# Substitutions in a minibinder against a Helicobacter DUF2018 family protein

The target was a DUF2018 family protein from Helicobacter, or possibly one domain of it.

Target sequence: MSIDEKVDDELALEMSLEEMAMEVIDMLGVALYFAGAKKPHIEKLIELYSSQMDKFYELLPEDAAYGRDEMIEIIKSLKNDYPQFFHS

Starting binder sequence: SMTLEEAQEILETLKRGRNTVMGVIDFLEEEGAEEAAQEAIALEQALDEEAQEVEELIERLKEEEAS

Predicted complex (target, then binder):
């Protein structure tokens, strides 16, 4: 296997990861929209979600499970803490 | 070239993204947004496939470290 082939594989993975990360952010925004988030505030809510997710992982043991229930709890917390960002 | 530590960080990122999308799927299904849920399911599958590829890369890097 050539060095050029390994570099090409690494670049393809990096591009794929960037595209997938953007798609995850887009889908989180869709979920927030259906949860009632006001469009101008969705980017801020995504930032707040990410911050809460990071704190969740810091508080848990190494490789602790993070499931669908935890994501739902974060969205509920955002609605409670930032009701001004959601349609009533 | 990618190090073992870098590959492990990538895998953790993919697992977090997959978990987020799994929650999105549940939420969209509960809201009745079936077309959006199907798009999220496709993304979950792509993330899972990519994670499997990174796990294989991690195994190769561990073998290189051990030799």
């Amino acid at each position: 296997m050539s060095i050029d082939e390994k570099v090409d594989d690494e670049l393809a993975l990096e591009m794929s990861l960037e595209e997938m990360a953007m798609e995850v952010i887009d889908m989180l925004g869709v979920a927030l929209y259906f949860a009632g988030a006001k469009k101008p505030h969705i980017e801020k809510l995504i930032e707040l979600y990410s911050s809460q997710m990071d704190k969740f992982y810091e508080l848990l043991p190494e490789d602790a499970a993070y499931g669908r229930d935890e994501m739902i709890e974060i969205i509920k917390s955002l609605k409670n803490d930032y009701p001004q960002f959601f349609h009533s | 070239s990618m190090t073992l530590e870098e590959a492990q960080e990538i895998l953790e990122t993919l697992k977090r993204g997959r978990n987020t999308v799994m929650g999105v799927i549940d939420f969209l299904e509960e809201e009745g947004a079936e077309e959006a849920a199907q798009e999220a399911i496709a993304l979950e599958q792509a993330l899972d496939e990519e994670a499997q590829e990174v796990e294989e890369l991690i195994e190769r890097l561990k073998e290189e470290e051990a030799s």

All structures and effects on binding described here were computed, and only experiments could confirm them.

1. T13→G/E50→K raised predicted affinity over the starting design. Binder position 13, in helix 1, had no stable target contact before or after. In helix 2, K50 lay against target M20 as the glutamate had, while binder D26 lost its salt bridge to target R68. These contacts did not explain the gain. Both substitutions were kept, making this the best design so far.

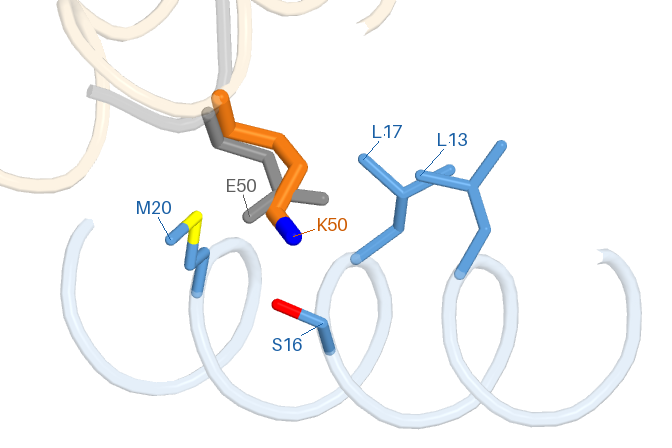
E50→K near target L13, S16, L17 and M20, with the old side chain in gray, the new one in orange and target residues in blue. Only one of the repeated predictions is pictured each time, with dashes for its possible hydrogen bonds; the discussion ignores those that don't recur across predictions.

2. T20→I/F27→L left predicted affinity about the same and was not kept. In helix 1, I20 retained threonine's contact with target V24 and added target Y49 and M53. Binder F27 had covered target A31, F34 and A35, whereas the smaller leucine reached only A31. Binder D26 regained its salt bridge to target R68. A gain at position 20 may have offset a loss at 27.

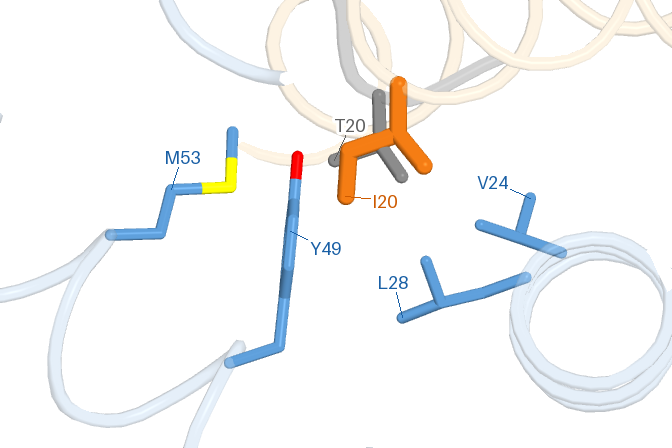
T20→I with target V24, L28, Y49 and M53.

3. With T20→A/G23→E, predicted affinity fell sharply. The binder could not be placed reliably, so its new contacts were unknown. Binder T20 had rested on target V24, and G23 had grazed target R68 and M71. Alanine may have removed useful packing while glutamate crowded a close approach between the chains, but the effects could not be separated.

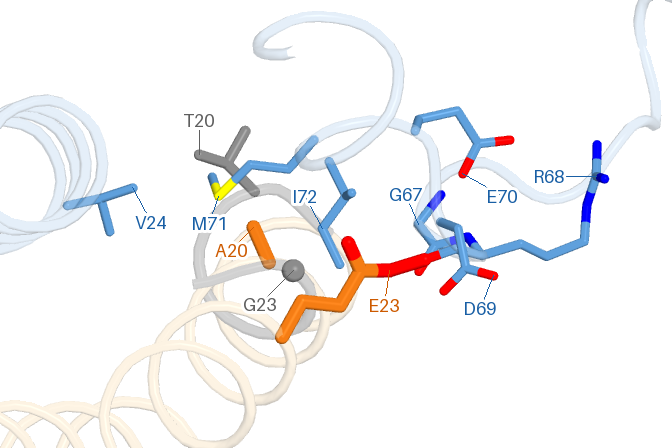
T20→A/G23→E with target V24, G67, R68, M71 and I72.

4. The M2→L/V24→I mutant ranked level with the best design so far and was set aside. In the binder's N-terminal loop, M2 had leaned on target E10 and L13, whereas L2 made a backbone hydrogen bond to E10. In helix 1, I24 kept valine's contacts with target M27 and A31 but exchanged target M71 for L28. Both sites traded contacts, with no evident net benefit.

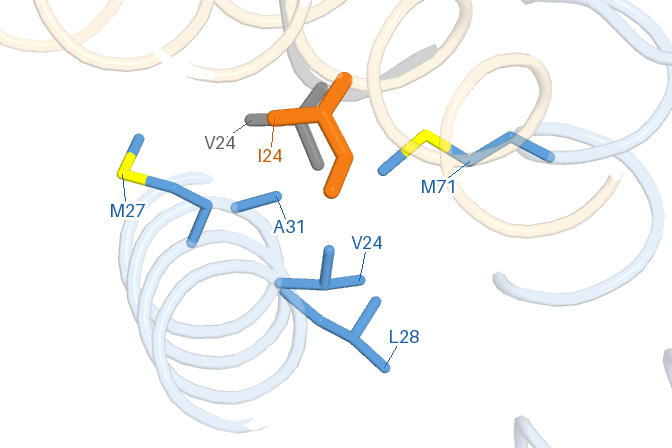
Binder V24→I among target V24, M27, L28, A31 and M71.

5. Predicted affinity was lower for G17→R/G23→V. Both helix 1 glycines had only skimmed the target. R17 now met target A21 and V24, and V23 met target R68 and M71. Further along, however, binder V24 lost target M71, and binder F27 left target F34 and A35 for I75. The added bulk may have shifted the helix, making new contacts at the expense of more useful ones.

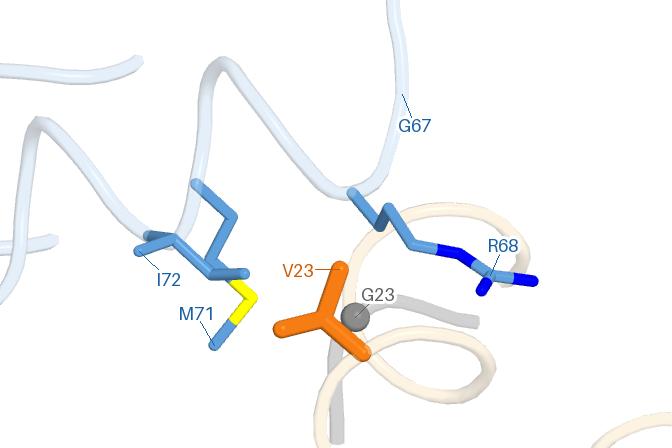
G23→V beside target G67, R68, M71 and I72.

6. The modelled interface deteriorated with M22→Y/L28→I, both in helix 1. Binder M22 had made a backbone hydrogen bond to target R68, but Y22 only brushed target Y66 and G67. Binder L28 had sat against target V30 and F34, while I28 made just a faint contact with target M27. Isoleucine branches closer to the backbone and may have fitted this hydrophobic patch poorly. A new salt bridge from binder E30 to target R68 did not compensate.

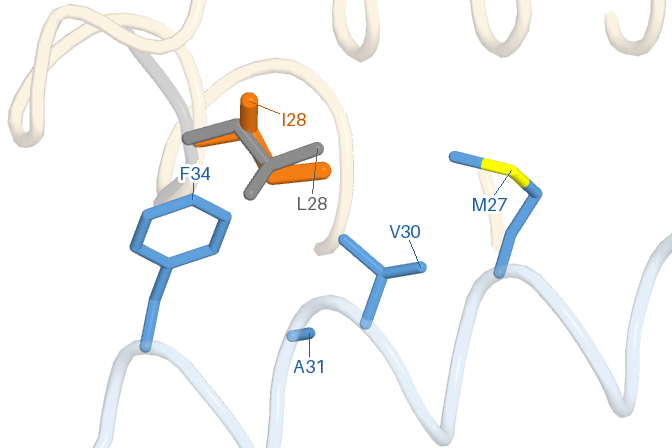
L28→I with target M27, V30, A31 and F34.

7. S1→N/L14→W ranked far lower than the best design so far, and no dependable binding arrangement emerged. Binder S1, at the N-terminus, had scarcely reached target E10, whereas L14 in helix 1 had been seated against target L17. An oversized tryptophan at that leucine pairing seemed the likelier cause, although it was not tested alone.

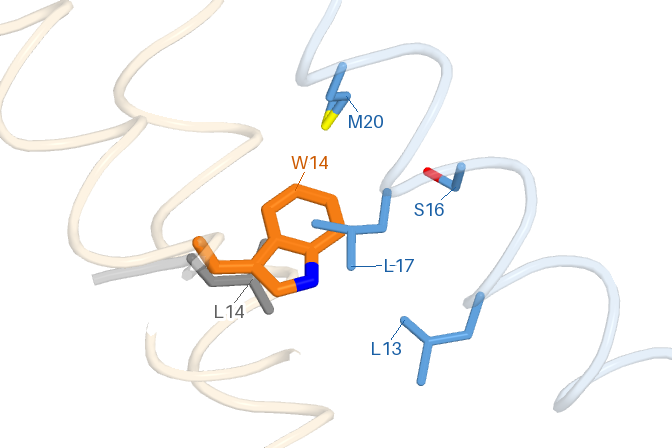
L14→W near target L13, S16, L17 and M20.

8. Predicted affinity fell with L47→E/E64→D, both in helix 2. Binder L47 had contacted target M20 and V24, and glutamate retained only M20. Position 64 had no lasting target contact in either design, and binder K50 gained a contact with target L17. The decline plausibly reflected the cost of taking a carboxylate out of water and pressing it against a hydrophobic surface.

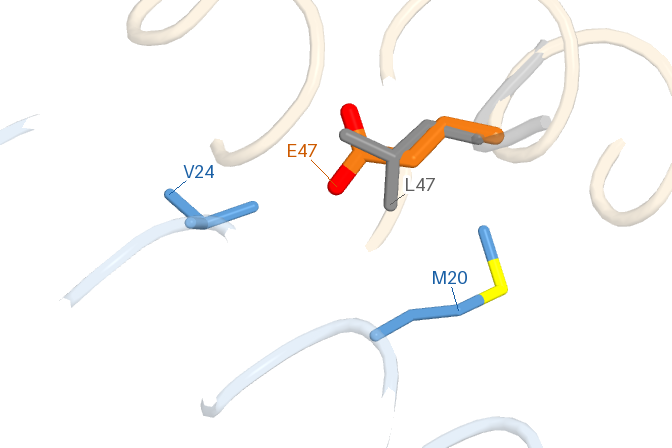
L47→E facing target M20 and V24.

9. S1→H/K15→E made no appreciable difference to predicted affinity and was not carried forward. Binder S1 had lightly touched target E10, and histidine was similarly loose against target K6 and E10. Position 15 in helix 1 had no persistent target contact with either charge. Both sites appeared too peripheral for these substitutions to matter.

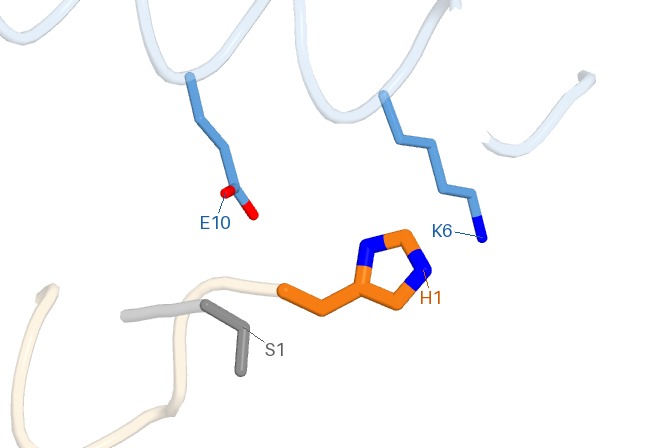
S1→H near target K6 and E10.

10. The R16→A/N19→E mutant had lower predicted affinity. In the best design so far, R16 in binder helix 1 formed a salt bridge with target D54 and lay against target Y57, to which binder N19 made a hydrogen bond. Alanine kept neither of arginine's contacts, and E19 merely grazed target Y66. Dismantling this polar cluster probably caused the drop, though each substitution's share was unknown.

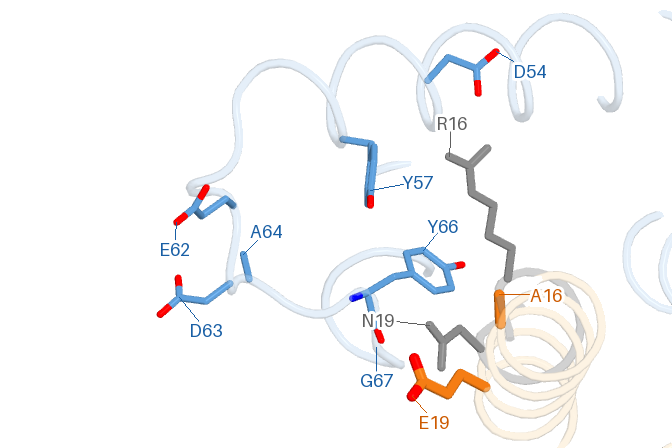
R16→A/N19→E with target D54, Y57, Y66 and nearby loop residues.

11. T20→A/L28→A lowered predicted affinity steeply and left the binder without a credible position on the target. In helix 1, T20 had contacted target V24, and L28 had contacted target V30 and F34. Trimming both to a methyl group probably removed too much packing surface. T20→A had now appeared in two large losses, each time with a partner that could also have been responsible.

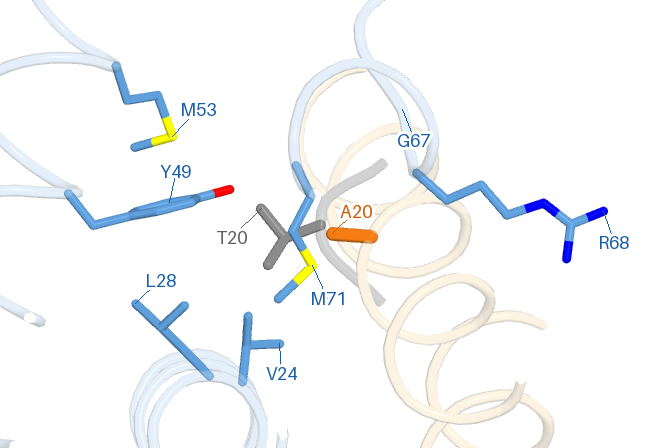
T20→A with target V24, L28, Y49, M53 and M71.

12. With E39→Y/L43→Y, the modelled interface deteriorated severely, to the point that new contacts could not be assigned. In helix 2, E39 had only just reached target M27, but L43 had nestled among target E23, V24 and M27. That site may have had no room for a rigid aromatic ring, especially with a second tyrosine one turn away.

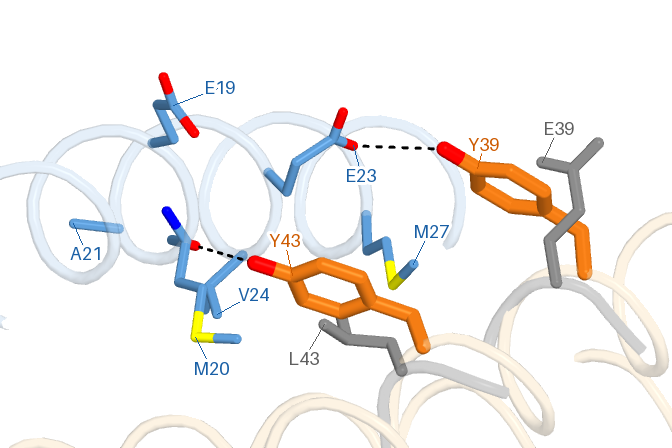
E39→Y/L43→Y opposite target M20, E23, V24 and M27.

13. Predicted affinity was much lower for F27→L/A40→H, and the geometry of the complex was uncertain. Binder F27 had spanned target A31, F34 and A35, while A40 in helix 2 had been in slight contact with target M27. Because F27→L was tolerated in mutant 2, crowding by histidine was a reasonable suspect, though T20→I might have masked the cost of leucine there.

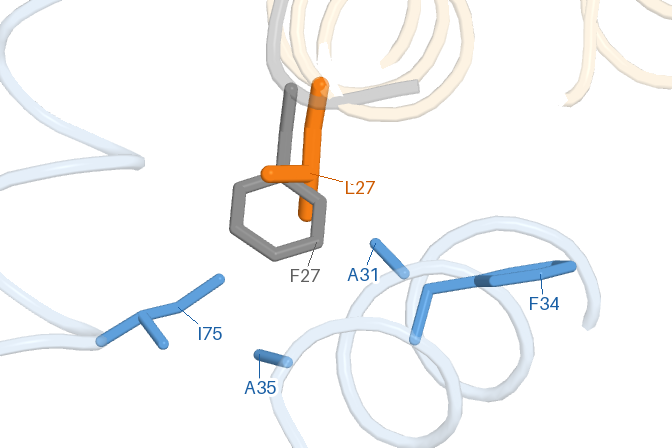
F27→L with target A31, F34, A35 and I75.

14. G23→W/E64→Q ranked lower than the best design so far. Tryptophan pressed against target R68 and M71, which glycine had hardly touched, but binder V24 lost its own contact with M71. Binder position 64 still had no steady partner. Mutant 5 had shown the same loss, suggesting that a bulky side chain at binder position 23 held its neighbour away from the target.

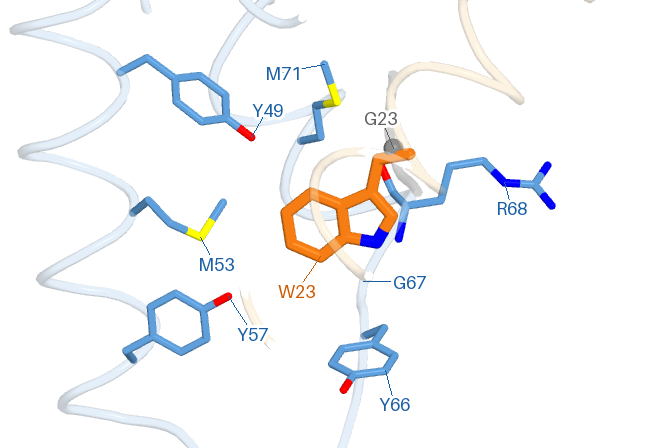
G23→W with target Y49, M53, Y57, Y66, R68 and M71.

15. Predicted affinity rose with T20→L/V24→I. Binder L20 exchanged threonine's contact with target V24 for target Y49 and M71. Binder I24 kept target M27, A31 and M71 and added target L28, while binder F27 gained target I72. Slightly larger aliphatic side chains apparently filled this hydrophobic region better. V24→I had brought no gain alongside M2→L, so the benefit probably came from L20 or from the pairing. This mutant became the best design so far.

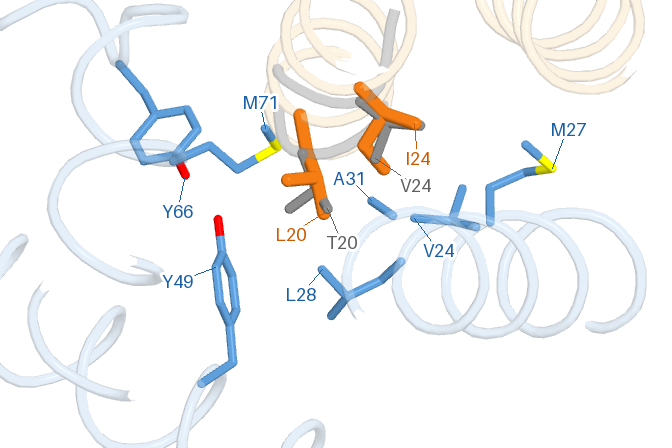
Binder T20→L/V24→I with target V24, M27, L28, A31, Y49 and M71.

16. For N19→H/L28→K, predicted affinity fell a long way, and no trustworthy model of the complex resulted. In the best design so far, binder N19 made only glancing contact with target Y66, while binder L28 rested on target F34. Replacing that leucine with a charged lysine was the more probable cause, in keeping with mutants 6 and 11, but histidine could have contributed.

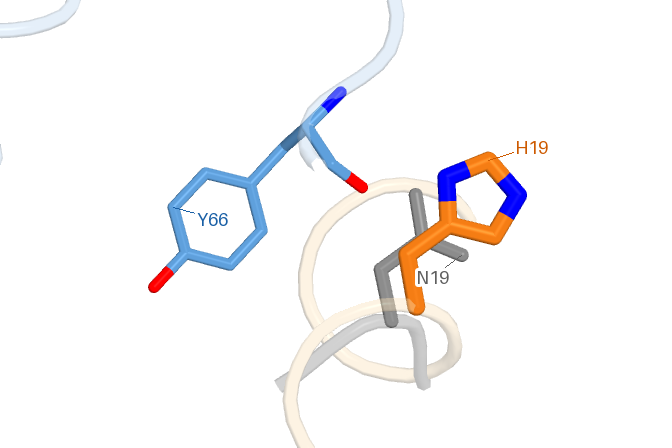
N19→H near target Y66, with the mutant superimposed on the earlier design's pose.

17. The modelled interface improved with G17→S/E31→Q, both in helix 1. Serine lightly touched target V24, where glycine had had no stable contact in the preceding best design. Q31 settled against target F34, which glutamate had only brushed, and binder K50 gained a hydrogen bond to target S16. A neutral amide may have suited the aromatic ring better than a carboxylate, and serine was apparently small enough to fit. Neither substitution was tested alone, and both were kept.

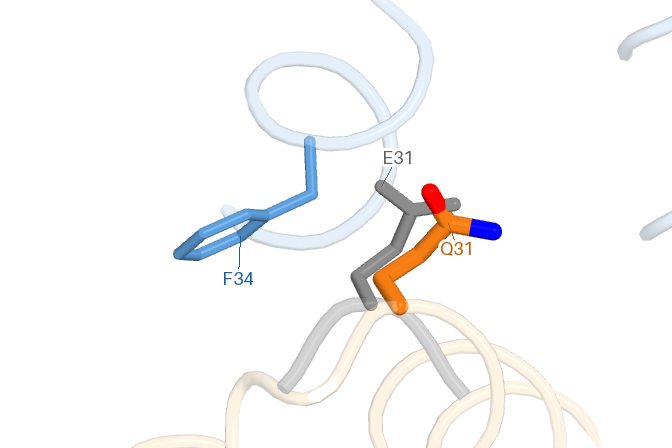
E31→Q beside target F34.

Mutant 17 was the best design overall. It carried T13→G/G17→S/T20→L/V24→I/E31→Q/E50→K, and its predicted affinity was far higher than that of the starting design, with a confidently modelled interface.

Final binder sequence: SMTLEEAQEILEGLKRSRNLVMGIIDFLEEQGAEEAAQEAIALEQALDEKAQEVEELIERLKEEEAS

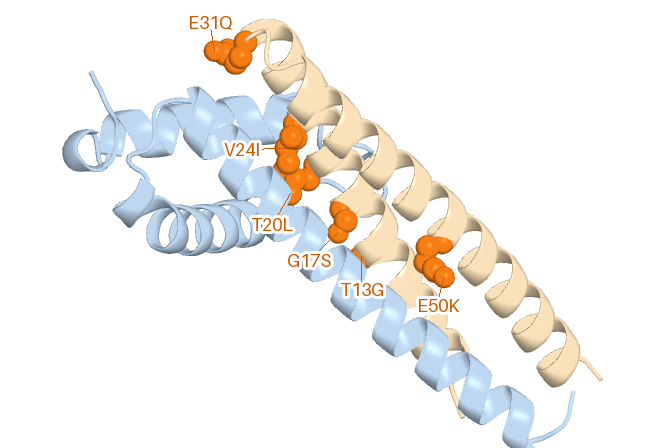
The final complex, with the target in pale blue, the binder in pale orange and side chains that differ from the start as orange spheres.

The predictions favored a hydrophobic face on binder helix 1, with medium-sized aliphatic side chains at its center: L20 against target Y49 and M71, and I24 against target M27, L28, A31 and M71. Beside them, the binder's aromatic F27, aliphatic L28, neutral Q31 and small A33 gathered around target F34. Binder I10 and L14 covered target L17, and binder V21 met target V24. Helix 2 extended this surface, with L43 on target E23, V24 and M27 and L47 on target M20.

At the rim, the predictions favored mostly polar side chains. Binder R16 lay on target Y57, and N19 hydrogen-bonded to the backbone of target Y66. Binder K50 reached target L13, S16 and M20, and E64 formed a salt bridge with target K6 in the final model. Binder M2 added contacts with target E10 and L13.

The predictions disfavored alanine at binder position 20, charge at 28 or 47, large rings at 14, 40 or 43, and loss of the R16 and N19 pair. Every mutant that replaced binder G23 or L28 ranked lower, and a small residue looked safest at 17. Because the substitutions came in pairs, these preferences for single positions remained inferences.